Residue replacements in a nanobody against cytidine deaminase

The target was cytidine deaminase from Thermodesulfobacteriota: MLKFKEKAVNEKQLHLLSKAKDAALNSYSPYSKFRVGAAVLANDKIYLGANIENASLGLSICAERVALSNAIFNKAKDIEGIAVFCIDAKKIDSKTFFIQSLPCGACRQWISELAPNAWIVTNGSENPLSLKDLLPNAFNFNPD

The starting nanobody binder, numbered sequentially like the target, was: EVQLVESGGGLVQAGGSLRLSCVASGIDISAYTLAWYRQPPGNERDWVATISRSSIKYADSVKGRFTVSRDNAKNTLYLQMNSLEPEDTATYYCWDFGGAIWGQGTLVTVSS

All structures and outcomes came from comparing computer predictions, and none was measured.

Introducing Ala31→Gly into the binder left its predicted affinity about the same. In CDR1, Ala31 had only grazed the target's Lys91, and glycine made no steady contact, so the methyl group probably contributed little. The starting design remained the baseline, the best so far.

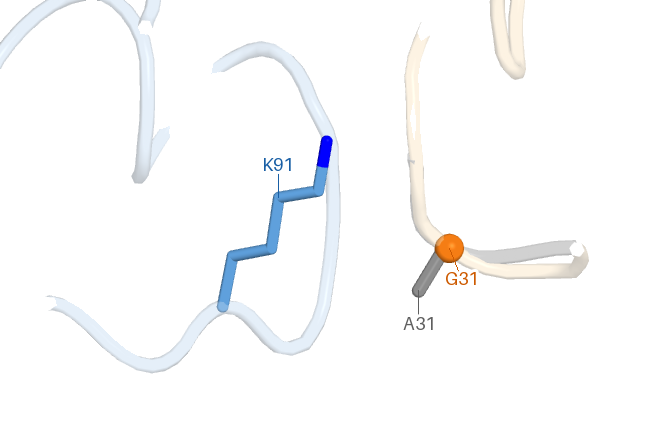
Ala31→Gly beside target Lys91, with the old side chain gray, the new orange and target residues blue. Here and below, any dashes link polar atoms that lie close in one sampled model; the description keeps to bonds found in a majority of the models.

Versus the baseline, the mutant combining Ala31→Gly, Thr33→Ile and Lys57→Arg was predicted to be the stronger binder. In CDR2, Arg57 kept lysine's salt bridge to target Glu126 and added a hydrogen bond to Asn127, as arginine's broad charged group allows. In CDR1, Ile33 packed against the target's Phe97 and Gly124, whereas threonine had only brushed Glu126. Either change could have helped, and all three replacements entered the baseline.

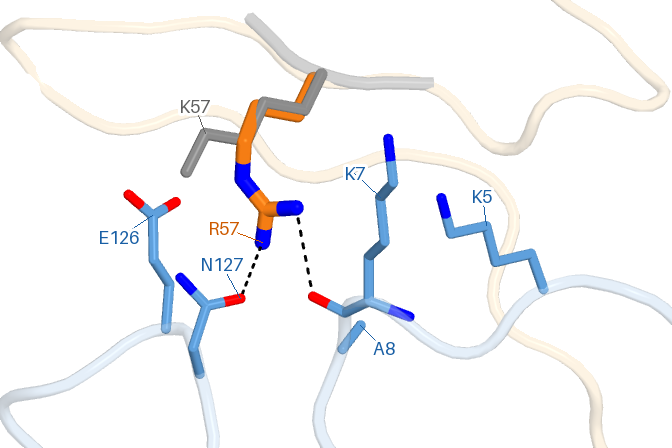
Lys57→Arg near target Glu126 and Asn127.

Introduced into this binder, Ala100→Gln was a large setback for predicted binding. Ala100, in CDR3, had rested against target Lys21 and Phe85, with a backbone hydrogen bond to Ser18. The mutant could not be placed reliably, perhaps because a longer, polar side chain fitted poorly there.

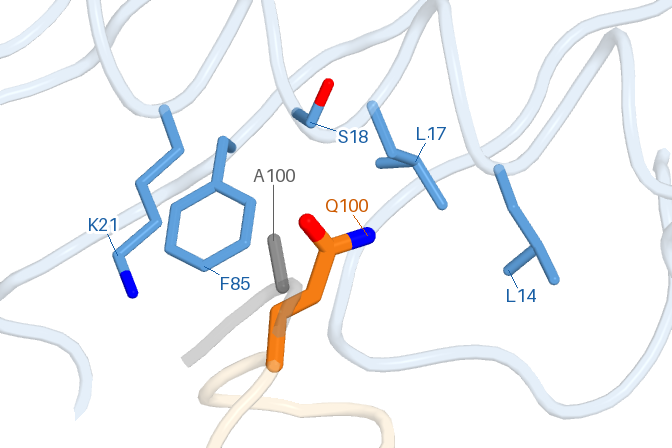
Ala100→Gln near target Ser18, Lys21 and Phe85.

Next to the baseline, the mutant with Thr50→Gly and Phe97→Tyr was predicted to bind far worse. Gly50 in CDR2 gave up threonine's packing against target Glu126. Tyr97 in CDR3 still met the target's Val9 and Glu126 but lost Leu14. Either the missing threonine or a hydroxyl beside that hydrophobic patch could have been responsible.

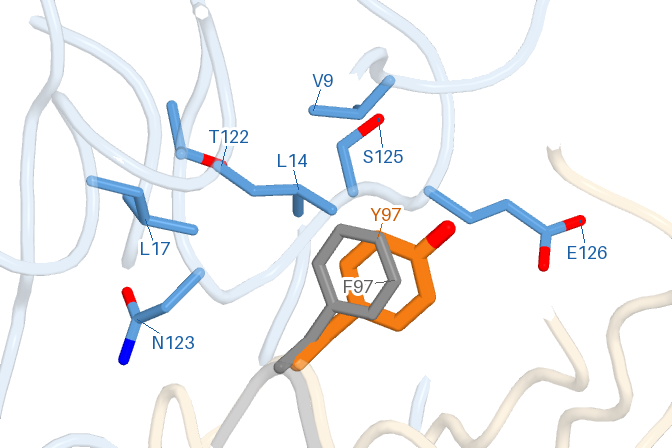
Phe97→Tyr near target Val9, Leu14 and Glu126.

With Phe97→Val and Gly98→Asp in place, modelled engagement of the target was far poorer than the baseline's. No dependable arrangement emerged. Valine may have been too short to span target Val9, Leu14 and Glu126 as the ring had, while aspartate put a charge where glycine had skimmed the target's Phe85 and Asn123.

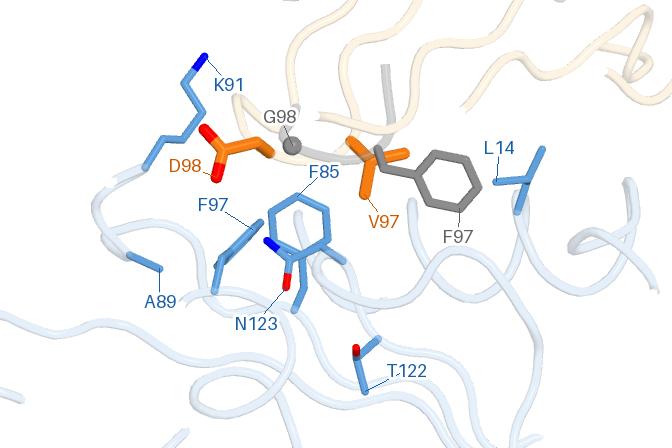
Phe97→Val and Gly98→Asp near target Leu14, Phe85 and Asn123.

For Ser52→Gln, Gly99→Pro and Ala100→Leu together, binding was expected to fall sharply. The binder's position became uncertain. Ser52 in CDR2 had hardly touched target Glu126, but the backbones of Gly99 and Ala100 had hydrogen-bonded to target Lys21 and Ser18. Rigid proline or bulkier leucine may have disturbed that stretch of CDR3.

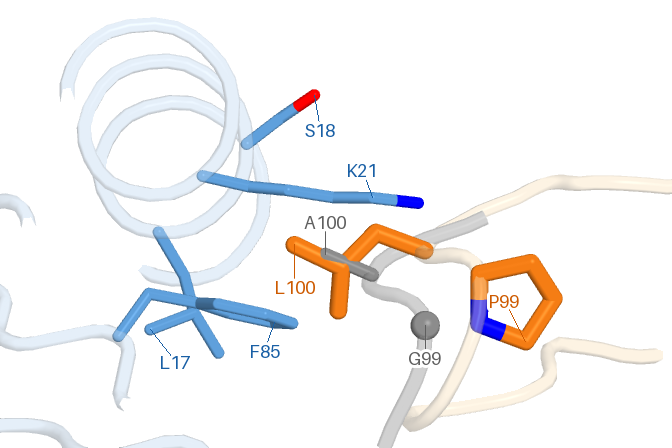
Ala100→Leu and Gly99→Pro near target Ser18, Lys21 and Phe85.

Introducing Phe97→Trp, Gly98→Leu and Ala100→Phe greatly lowered predicted affinity. Both new rings reached more of the target, including Leu17, while Leu98 found no steady partner. Meanwhile, the binder's Tyr32 lost target Lys91, and its Ile33 lost target Phe97 and Gly124. A bulkier CDR3 may have gained its contacts at CDR1's expense.

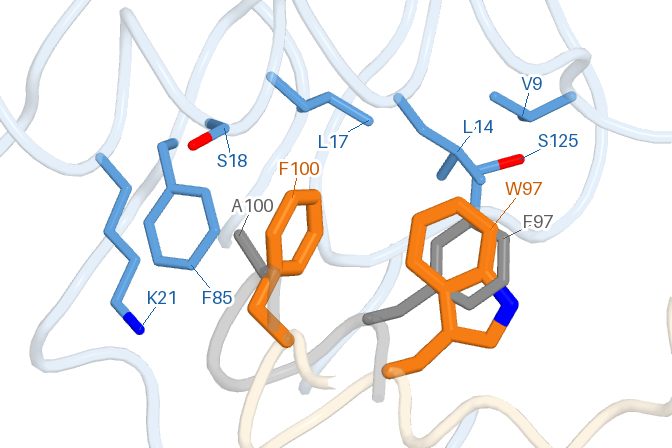
Phe97→Trp and Ala100→Phe near target Val9, Leu14, Leu17 and Phe85.

Versus the baseline, the Gly99→Asp mutant was computed to be the stronger binder. Asp99 kept the backbone hydrogen bond to target Lys21 and added packing and a salt bridge with Lys91, while the binder's Gly98 regained a backbone hydrogen bond to target Asn123. These gains apparently outweighed some lost packing by the binder's Ile33 and Ala100. Asp99 joined the baseline.

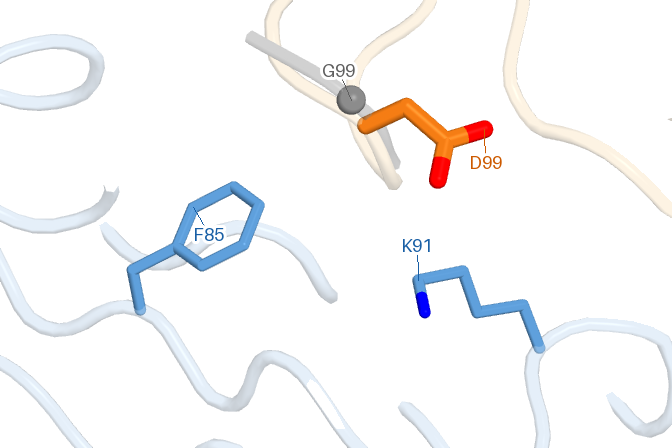
Gly99→Asp near target Phe85 and Lys91.

Introduced together, Arg53→Tyr, Tyr58→Gly and Ala100→Tyr were a setback for predicted binding. Neither replaced CDR2 residue had held a steady contact in the baseline. Tyr100 kept alanine's contact with target Phe85 and spread along the helix from Leu14 to Lys21, but the binder's framework Arg45 lost its packing and backbone hydrogen bond with target Glu11. The larger ring may have shifted the binder, and the mutant was dropped.

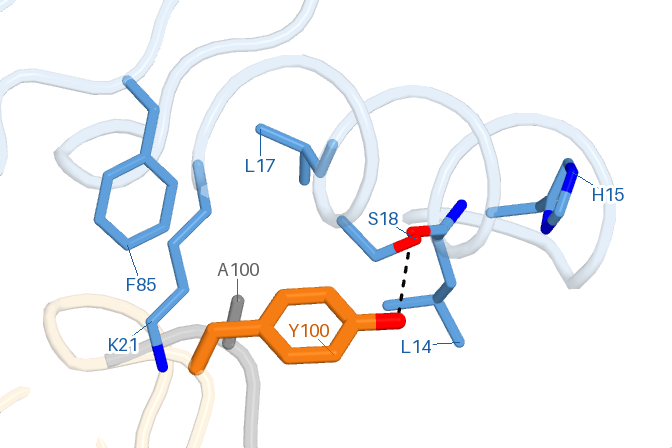
Ala100→Tyr near target Leu14, Leu17, Ser18, Lys21 and Phe85.

Next to the baseline, the Tyr32→His mutant was predicted to bind about equally well. The smaller CDR1 ring retained target Lys91 but lost Ile92, while the binder's Ile33 picked up target Gly124 and Ser125. Gains and losses across the interface seemed to cancel, and Tyr32 stayed.

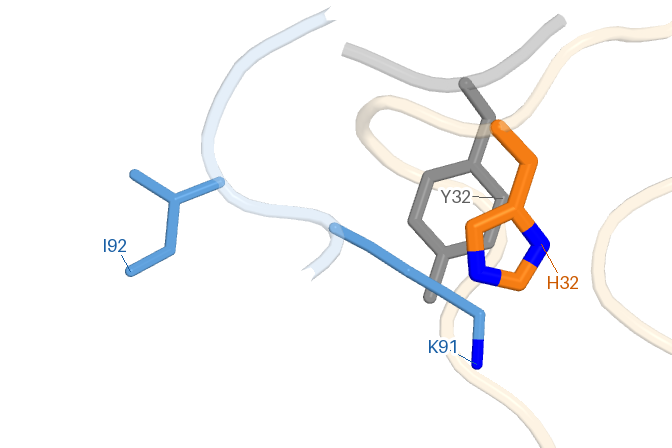
Tyr32→His near target Lys91 and Ile92.

With Arg53→Lys and Ser55→Arg in place, modelled engagement was better than the baseline's. Where Arg53 had lacked a steady partner, Lys53 packed against target Asp93 and formed a backbone hydrogen bond to it. Arg55 exchanged serine's hydrogen bond to target Glu126 for a salt bridge. Both CDR2 replacements plausibly suited this acidic surface, and both entered the baseline.

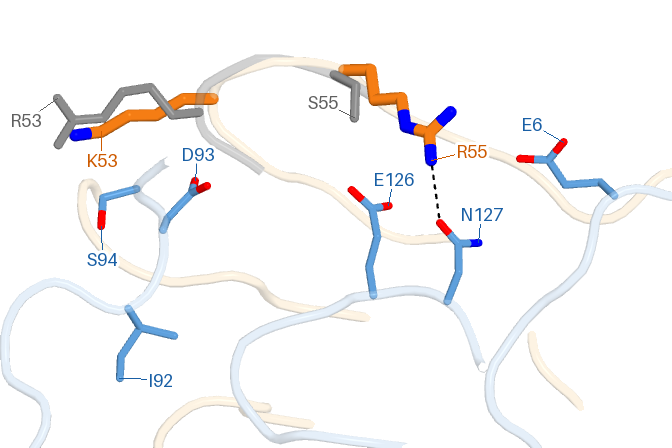
Arg53→Lys and Ser55→Arg near target Asp93 and Glu126.

For Gly31→Val with Lys53→Tyr, binding was expected to fall. Both original residues had made backbone hydrogen bonds to target Asp93, whereas their successors contacted Ser94 instead. The binder's Ile33 also lost Asp93, suggesting that target Ser94 was a poor substitute as an anchor.

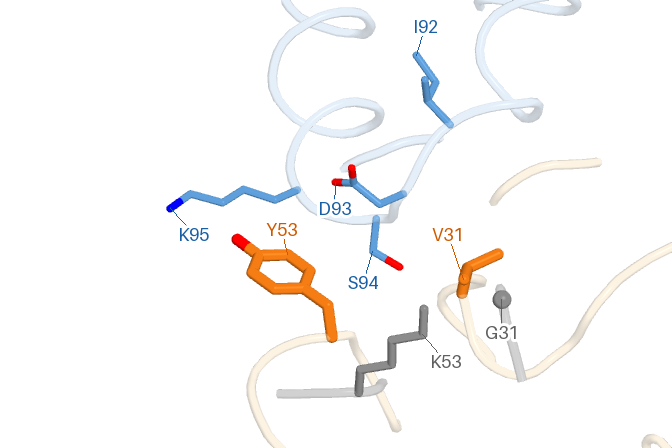
Gly31→Val and Lys53→Tyr near target Asp93 and Ser94.

Introducing Phe97→Arg and Gly98→Leu lowered predicted affinity steeply. There was no trustworthy complex to inspect. Arginine brought a charge to where the ring had covered the target's hydrophobic Val9 and Leu14, and leucine may have crowded the loop.

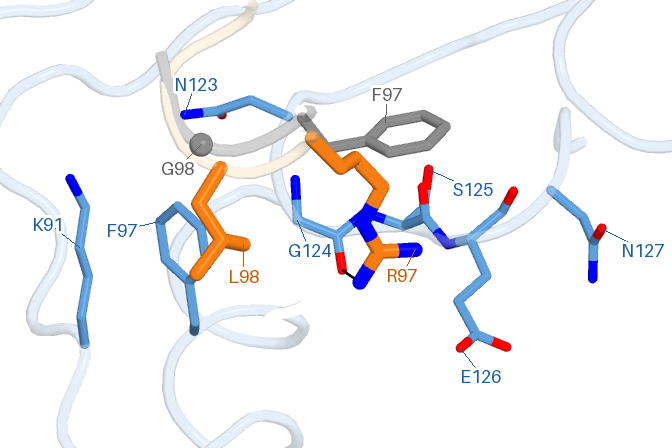
Phe97→Arg and Gly98→Leu near target Lys91, Asn123 and Glu126.

Versus the baseline, the mutant carrying Arg57→Trp, Trp95→Leu and Asp99→Gln was predicted to be a much weaker binder. Its placement was unresolved. It gave up the charge that paired with target Glu126, the CDR3 ring that lay against target Leu14, and the previously favorable aspartate, so no single cause could be assigned.

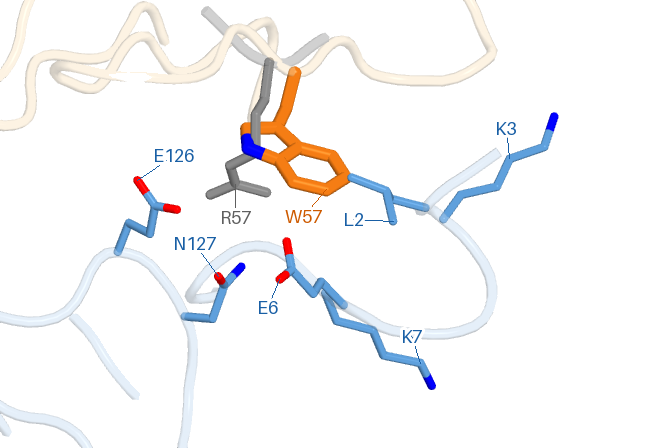
Arg57→Trp near target Glu126 and Asn127.

Introduced into this binder, Ile33→Ser and Ser52→Tyr were a major setback for computed binding. Ser33 lost isoleucine's packing against target Asp93. Tyr52 gained hydrogen bonds to target Ser94, yet the binder's Gly31 and Lys53 lost theirs to Asp93. Again, the new contacts seemed unable to repay that loss.

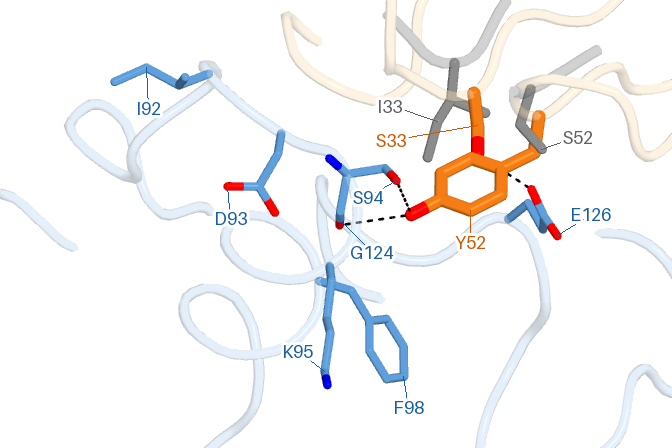
Ser52→Tyr and Ile33→Ser near target Asp93, Ser94 and Glu126.

The best design carried Ala31→Gly, Thr33→Ile, Arg53→Lys, Ser55→Arg, Lys57→Arg and Gly99→Asp. It had a confidently modelled interface and was predicted to bind far better than the start. Its sequence was: EVQLVESGGGLVQAGGSLRLSCVASGIDISGYILAWYRQPPGNERDWVATISKSRIRYADSVKGRFTVSRDNAKNTLYLQMNSLEPEDTATYYCWDFGDAIWGQGTLVTVSS

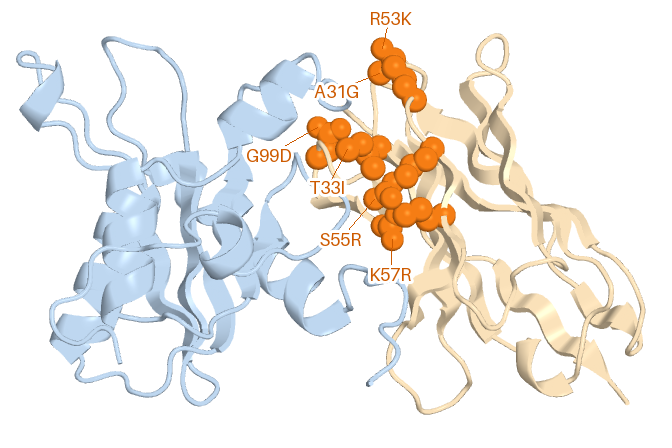
The final complex, with the target pale blue, the binder pale orange and side chains that differ from the start as orange spheres.

Overall, the predictions favored a binder with aromatic cover for the target's hydrophobic Leu14, supplied by Tyr37, Trp95, Phe97 and Trp102. Nearby, the binder's Trp47 and Arg45 met target Ala8 and Glu11, although framework positions were never varied. CDR2 did best with positive side chains, with Arg55 and Arg57 pairing with target Glu126. The binder's Lys53, small Gly31 and hydrophobic Ile33 held target Asp93, while position 32 accepted tyrosine or histidine. In CDR3, aspartate was favored over glycine at 99, although its salt bridge to target Lys91 did not persist in the final complex.

The predictions also favored keeping the binder's Phe97 and leaving Gly98 and Ala100 small, though among those changes only Ala100→Gln was tested alone. They disfavored bulky replacements that won local contacts while the binder lost its hold elsewhere, particularly on the target's Asp93 or Glu11.